# Reshaping a nanobody's loops against ComFB

The target is the competence protein ComFB from Alteromonadales bacteria, or possibly one domain of it. The site lies on helices and combines a patch of tyrosine, glycine and leucine with a stretch rich in glutamate. The binder is a 117-residue nanobody, numbered sequentially rather than by an antibody scheme. All structures and binding outcomes here are computed, and none has been checked by experiment.

Target sequence: MTWDDDIHNVYEKLVVEYVEGLEMEKTHDHDFIADMCCVVLNKLPSRYIRHDVDMQFYLTDSEREEMQERVAHAVNAALVKLQNKNSREE

Starting nanobody: QVQLVESGGGLVQAGGSLRLSCAASGIIIYGIRMAWYRQDPGKQRALVARITRGDSTDYDDSVKGRFTISRDNAKNTVHLQMNSLKPEDTAVYYCNAAFKHVGEEYWGQGTQVTVSS

Co-folded model of the target and the binder:
Amino acid sequence: MTWDDDIHNVYEKLVVEYVEGLEMEKTHDHDFIADMCCVVLNKLPSRYIRHDVDMQFYLTDSEREEMQERVAHAVNAALVKLQNKNSREE
Amino acid sequence: QVQLVESGGGLVQAGGSLRLSCAASGIIIYGIRMAWYRQDPGKQRALVARITRGDSTDYDDSVKGRFTISRDNAKNTVHLQMNSLKPEDTAVYYCNAAFKHVGEEYWGQGTQVTVSS
Repeated sequence: MTWDDDIHNVYEKLVVEYVEGLEMEKTHDHDFIADMCCVVLNKLPSRYIRHDVDMQFYLTDSEREEMQERVAHAVNAALVKLQNKNSREE
Repeated sequence: QVQLVESGGGLVQAGGSLRLSCAASGIIIYGIRMAWYRQDPGKQRALVARITRGDSTDYDDSVKGRFTISRDNAKNTVHLQMNSLKPEDTAVYYCNAAFKHVGEEYWGQGTQVTVSS
């Protein structure tokens, strides 16, 4: 294991967890989900932590709640935007 | 455009039950704060029940044990099961969705609940 495997953006994990909790793969293909995740992550601030540091230990309950809410908000905004593009084809 | 549409209100005898539903469109309710509020004439809206993103629930003391808030993520709907209704439960009930930490919230148009003696 190298030191670069220990460092990641917390928001990447939170976005993946949100997408998995929605079971989005049942309704959208992998390319759509990947594109959406990039849009979402580019709108979220960076928060880096070490992989072996438990997010529960490093983040307060209040910080975690706020970050999870920011993820839900960003995903919602991205999906509304992408749905509006599809609707405009008519 | 975000819409919250309440249904299930009506007239019911004291001791009866109603189930309110809030159907959301233009917003995915998974992982966000949803709530039911009530409004009495001339007063501000008051929290009745809240469900957080972890599905923890919180209730006003006057409805604990009688009302149950729940979330159906597959149908994008929130419910309020209202049991053992009393005349003092009479009010307009509103569905609320909130992104509290970013200051955004959405409201339905409300559904009337009337409990007769």

Each variant is built on the current lead, the best design so far, and compared with it.

## CDR1 and the target's Tyr18 patch

The first variant is Y30K+K100S. The binder's Tyr30 rests against target Tyr18, Gly21 and Leu22, with a backbone hydrogen bond to Tyr18, while Lys100 in CDR3 makes a backbone bond to target Glu69. Swapped into the starting design, the pair impairs predicted binding. No reliable pose emerges, so contacts cannot explain the loss.

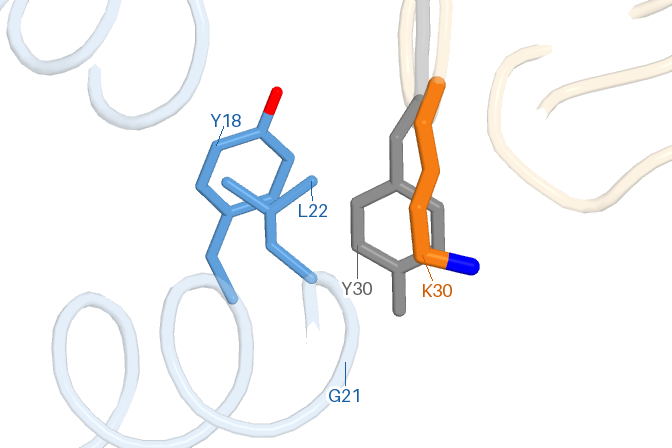
Y30K beside target Tyr18, Gly21 and Leu22, with the old side chain gray, the new one orange and target residues blue. These views use one predicted model apiece and draw its polar contacts as dashes; the text counts only contacts that most of the models share.

G26A+Y30S changes the same tyrosine along with Gly26, which only grazes target Val80. Here is the prediction: binding is down. Ala26 still grazes Val80, and Ser30 keeps the backbone bond but loses the packing. Serine is probably too short to cover the patch.

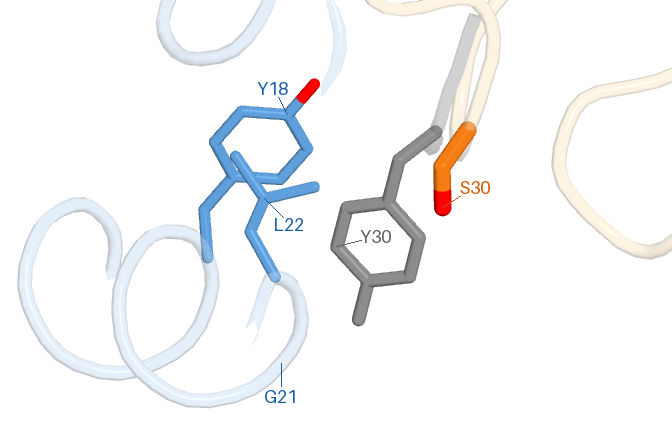
Y30S beside target Tyr18, Gly21 and Leu22.

Y30K+K100R again replaces the ring on that patch, and this time keeps a positive charge at the position bonded to target Glu69. What it produces in the model is weaker binding. The pose is too uncertain to assign the loss to either change.

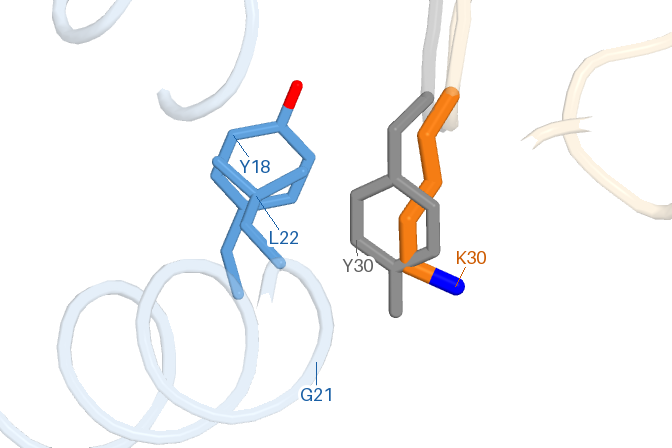
Y30K near target Tyr18, Gly21 and Leu22.

G26R+I28P alters the glycine near target Val80 and the binder's Ile28, which leans on target Leu22 and forms a backbone bond to Asn76. The predicted grip loosens sharply, with no dependable pose. Proline lacks a backbone NH and restricts loop shape, which could disturb that bond, though the bulky arginine may also contribute.

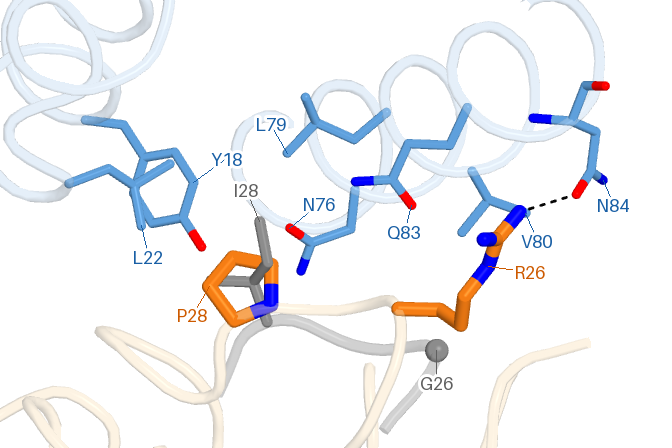
G26R+I28P among target residues including Leu22, Asn76 and Val80.

## CDR3 and the helix around target Glu69

In F99N+H101K, both changes fall in CDR3. Phe99 lies against target Glu69, Ala72 and His73, while His101 contacts Glu66 and Glu69 and hydrogen-bonds to Glu69 through both backbone and side chain. According to the prediction, the pair makes the binder far worse at holding the target. No trustworthy pose remains. Lysine might seem suited to the glutamates, but removing both rings may cost more than the charge can repay.

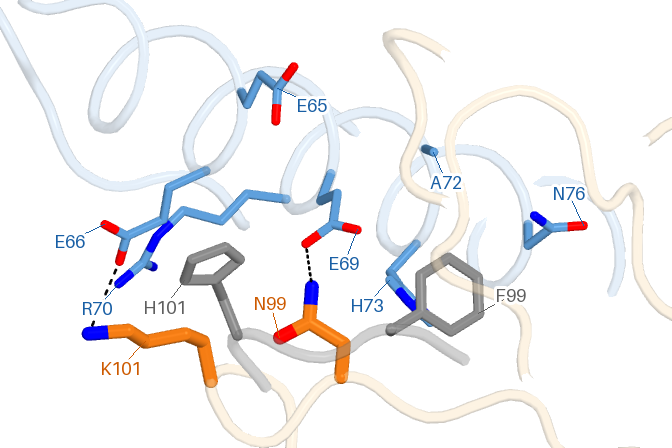
F99N+H101K beside target Glu66, Glu69, Ala72 and His73.

S56G+H101F replaces that histidine along with CDR2's Ser56, which has no lasting target contact. On the target, the modelled result is a probable improvement, and this variant becomes the current lead. Gly56 still makes no steady contact. Phe101 gives up the side-chain hydrogen bond, keeps the backbone one and extends its packing to target Glu65. Glutamates have nonpolar stems beneath their charged tips, which plausibly suit a phenyl ring, although the serine change could also help.

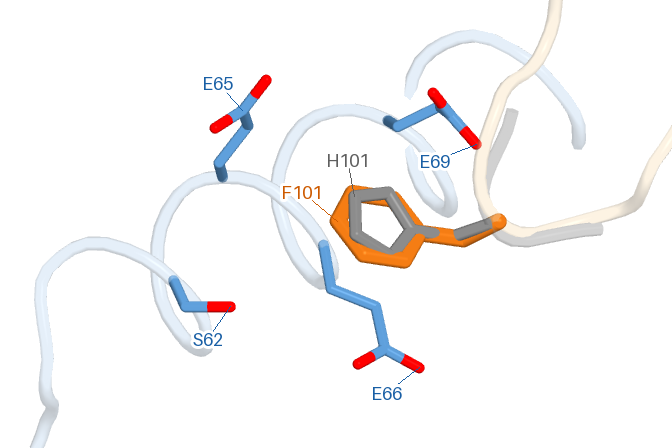
H101F beside target Glu65, Glu66 and Glu69.

I27H+A98G changes two marginal contacts: Ile27 brushes target Asn76, and Ala98 brushes Glu69. Introduced into the current lead, the pair severely impairs predicted binding and leaves no credible pose. Such light contacts do not explain the loss, and these residues may instead support the shapes of their loops.

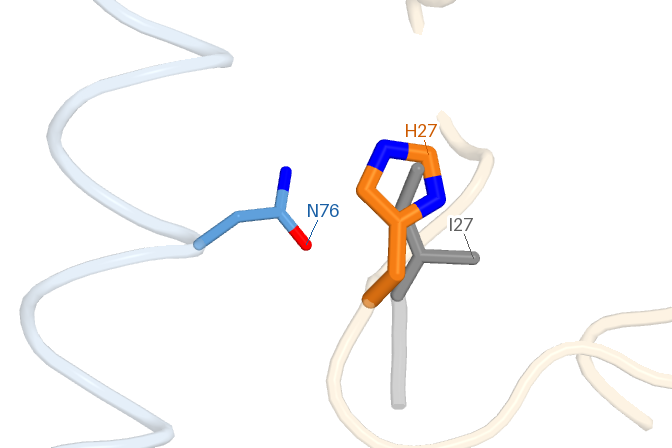
I27H beside target Asn76.

F99V+F101Y changes both CDR3 phenylalanines, which together cover the target helix from Glu65 to His73. The computed call is that binding is far down. Val99 loses target Ala72, and Tyr101 packs only against Glu69, without the backbone bond. Valine probably lacks reach, and the added hydroxyl may displace the other ring.

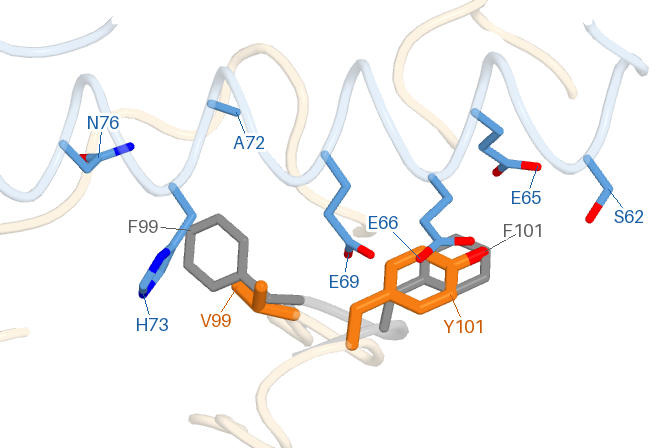
F99V+F101Y along target Glu65, Glu66, Glu69, Ala72 and His73.

## Between target Tyr18 and Gln68

Y30W+R53S changes the tyrosine on the target's Tyr18 patch and CDR2's Arg53, which in the current lead touches and hydrogen-bonds to target Gln68. The prediction is essentially unaltered binding, so the lead stays. Trp30 reproduces the tyrosine's contacts. Ser53 bonds to the backbone of target Glu65 and the binder's Thr52 also bonds to that residue, while Phe101 loses its packing there. The gains and losses appear to cancel.

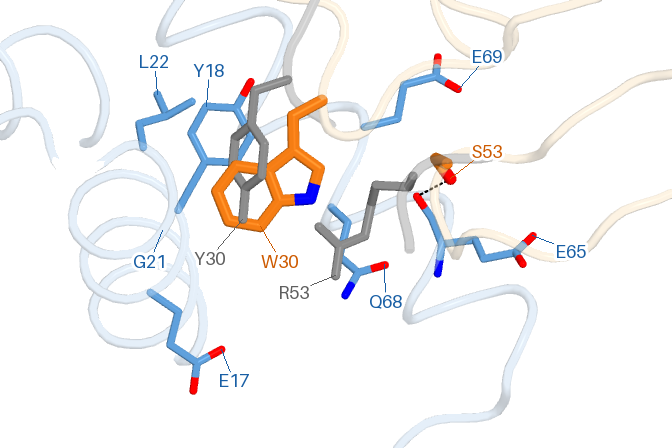
Y30W+R53S with target Tyr18, Gly21, Leu22, Glu65 and Gln68.

Y30W+K100R pairs the same ring swap with a change to the lysine whose backbone holds target Glu69. The modelled grip loosens. Both positions keep their contacts, leaving the loss unexplained. Since tryptophan was tolerated with a different partner, suspicion falls on Arg100, though it is not tested alone.

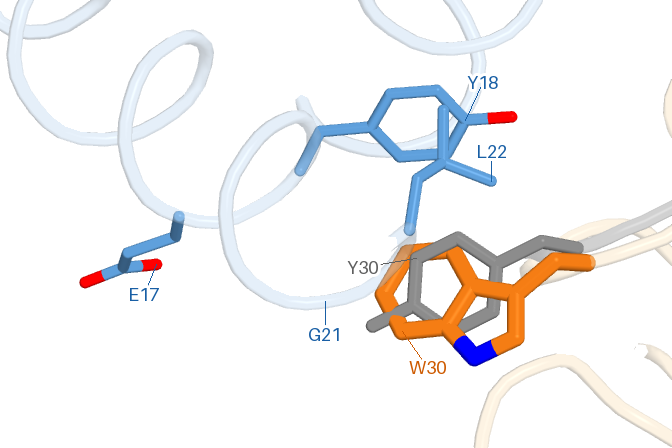
Y30W beside target Tyr18, Gly21 and Leu22.

G31S+R33E alters two CDR1 residues: Gly31 skims target Tyr18 and Ala72, and Arg33 has no steady contact. The pair is predicted to make the binder better at holding the target, and becomes the current lead. Ser31 now packs against Tyr18, and the binder's Val102 gains a backbone bond to target Glu69, although Tyr30 loses its bond to Tyr18. Serine may fill a small gap. Glu33 makes no steady contact, so any contribution from it is probably indirect.

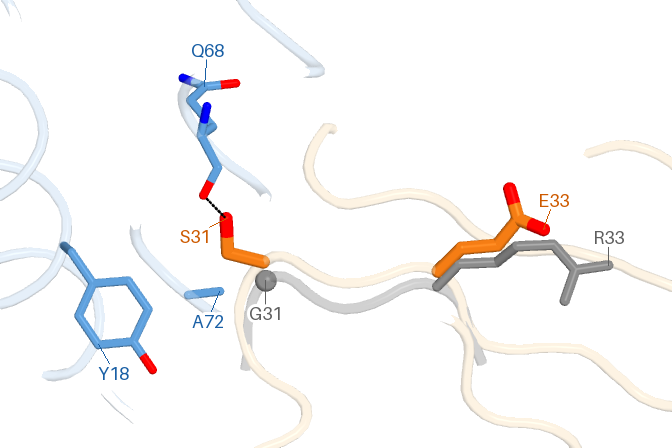
G31S+R33E with target Tyr18, Gln68 and Ala72.

Y30R+R53G replaces the tyrosine packed on the target's Tyr18 patch and the arginine bonded to Gln68. The computed verdict is a probable improvement, and both changes are carried forward. Arg30 retains the packing, restores the backbone bond to Tyr18 and adds a hydrogen bond to the backbone of target Gly21. Its long stem seems to stand in for the ring while its tip supplies a polar contact.

Gly53 only grazes target Glu65, and the vacated space may be what lets Ser31 reach Gln68. Phe99 also extends to target Asn76, while Val102 loses its backbone bond to Glu69.

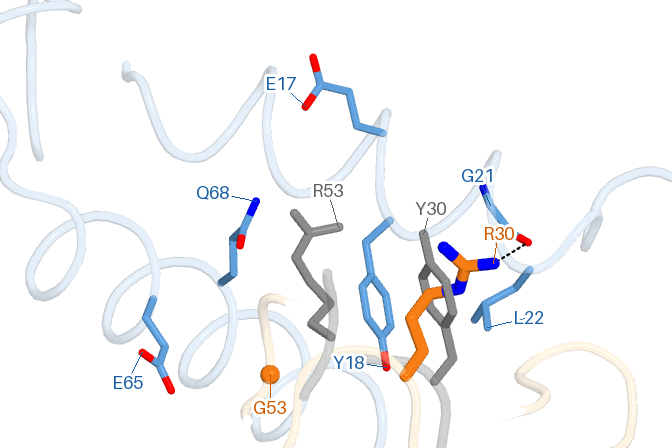
Y30R+R53G with target Tyr18, Gly21, Leu22, Glu65 and Gln68.

R30K+F99Y changes that new arginine and the ring now spanning target Glu69, Ala72, His73 and Asn76. Swapped into the current lead, the pair does not appreciably alter predicted binding and is not kept. Lys30 preserves the packing but loses the bond to Gly21. Tyr99 loses Ala72 and Asn76, while the binder's Gly26 gains a backbone bond to Asn76, perhaps compensating.

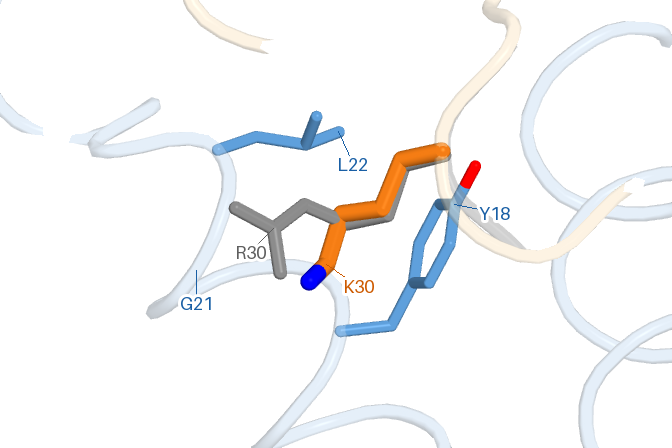
R30K beside target Tyr18, Gly21 and Leu22.

R30K+G54N again replaces the arginine bonded to target Gly21, together with Gly54, which just reaches Glu65. The predicted call is flat, and the lead stays. Lys30 loses contact with Gly21 but holds Tyr18 and Leu22, while Asn54 settles against Glu65. Lysine is evidently tolerated here, so the earlier Y30K losses may reflect the changes at position 100 or the different surrounding sequence.

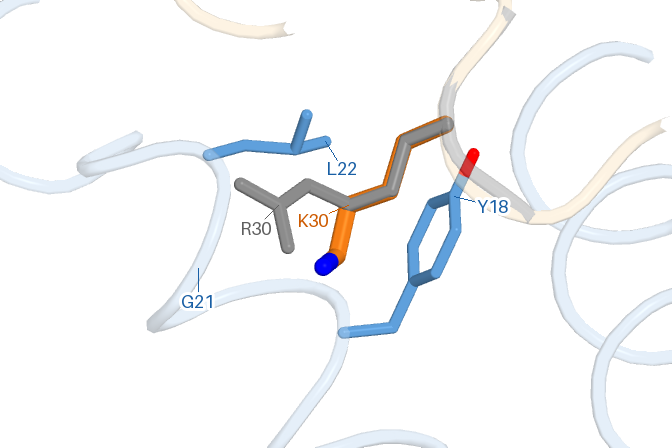
R30K near target Tyr18, Gly21 and Leu22.

## Around target Asn76 and Glu65

I28A+S31H shrinks the isoleucine that contacts target Leu22 and Asn76, and enlarges the serine nestled against Tyr18 and Gln68. What it produces is weaker predicted binding. Both positions keep their partners, but Phe99 loses its packing on target Asn76. Alanine may bury less surface, or histidine may crowd the interface.

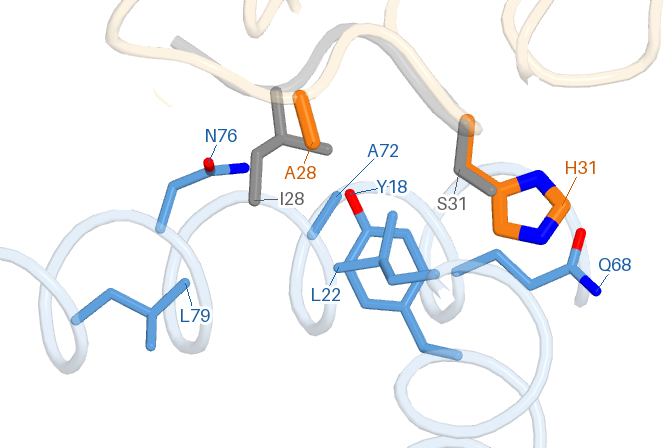
I28A+S31H with target Tyr18, Leu22, Gln68 and Asn76.

I27L+G54A changes residues that lightly touch target Asn76 and Glu65, respectively. The modelled grip neither tightens nor loosens, and the lead is retained. Both contacts stay slight, as might be expected of conservative changes at the rim.

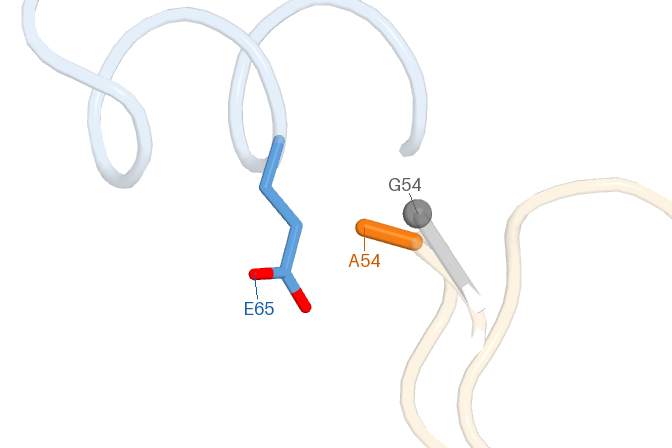
G54A beside target Glu65.

I27Q+F99L makes the isoleucine near target Asn76 polar and replaces the ring lying across Glu69, Ala72, His73 and Asn76. According to the prediction, the binder becomes much worse at holding the target. Gln27 still brushes Asn76, but Leu99 retains only His73. Lys100 and Phe101 lose their backbone bonds to Glu69, and Ser31 loses Gln68. New contacts from Phe101 to target Arg70 and His73, and from Gly54 to Glu65, suggest a shifted binder, perhaps because leucine cannot replace a flat ring.

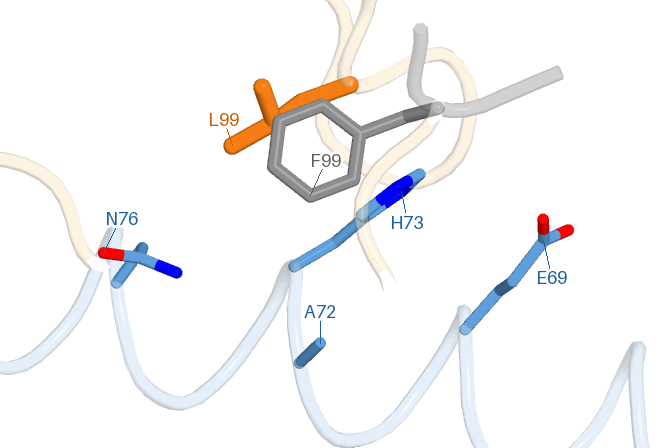
F99L beside target Glu69, Ala72, His73 and Asn76.

## What the ComFB site asks of a binder

The best design carries Y30R+G31S+R33E+R53G+S56G+H101F. It is predicted to bind far better than the start, with moderate confidence in the modelled interface.

Final nanobody: QVQLVESGGGLVQAGGSLRLSCAASGIIIRSIEMAWYRQDPGKQRALVARITGGDGTDYDDSVKGRFTISRDNAKNTVHLQMNSLKPEDTAVYYCNAAFKFVGEEYWGQGTQVTVSS

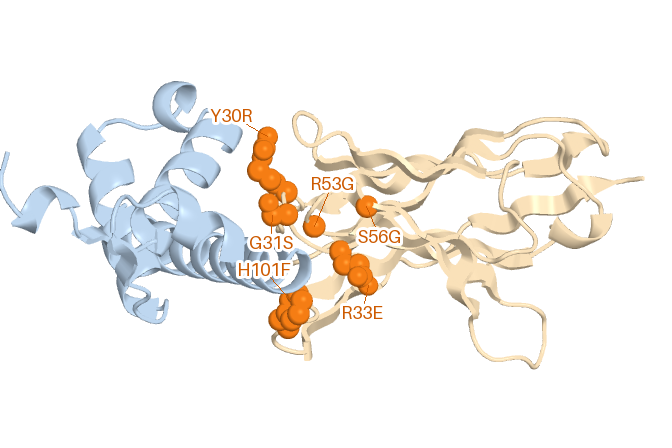
The whole final complex, with the target pale blue, the binder pale orange and side chains that differ from the start as orange spheres.

Because the changes came in pairs, individual preferences are inferences. In CDR1, the predictions favor Ile28 against target Leu22 with its backbone bonded to Asn76, a long side chain such as arginine at position 30 across Tyr18, Gly21 and Leu22, and a small serine at 31. CDR2 can do without Arg53.

In CDR3, they favor an aromatic ring at 99 and phenylalanine at 101, lying along the helix while the backbone of positions 100 and 101 bonds to target Glu69. Lys100 forms a salt bridge with target Glu65 in the final model, and the binder's Val102 and Glu104 contact His73.

The predictions argue against losing the ring at 99, replacing Lys100, shortening position 30 to serine, or placing proline at 28 or polar residues at 27. Even on this acidic surface, they appear to reward close packing and preserved backbone bonds more than added positive charge.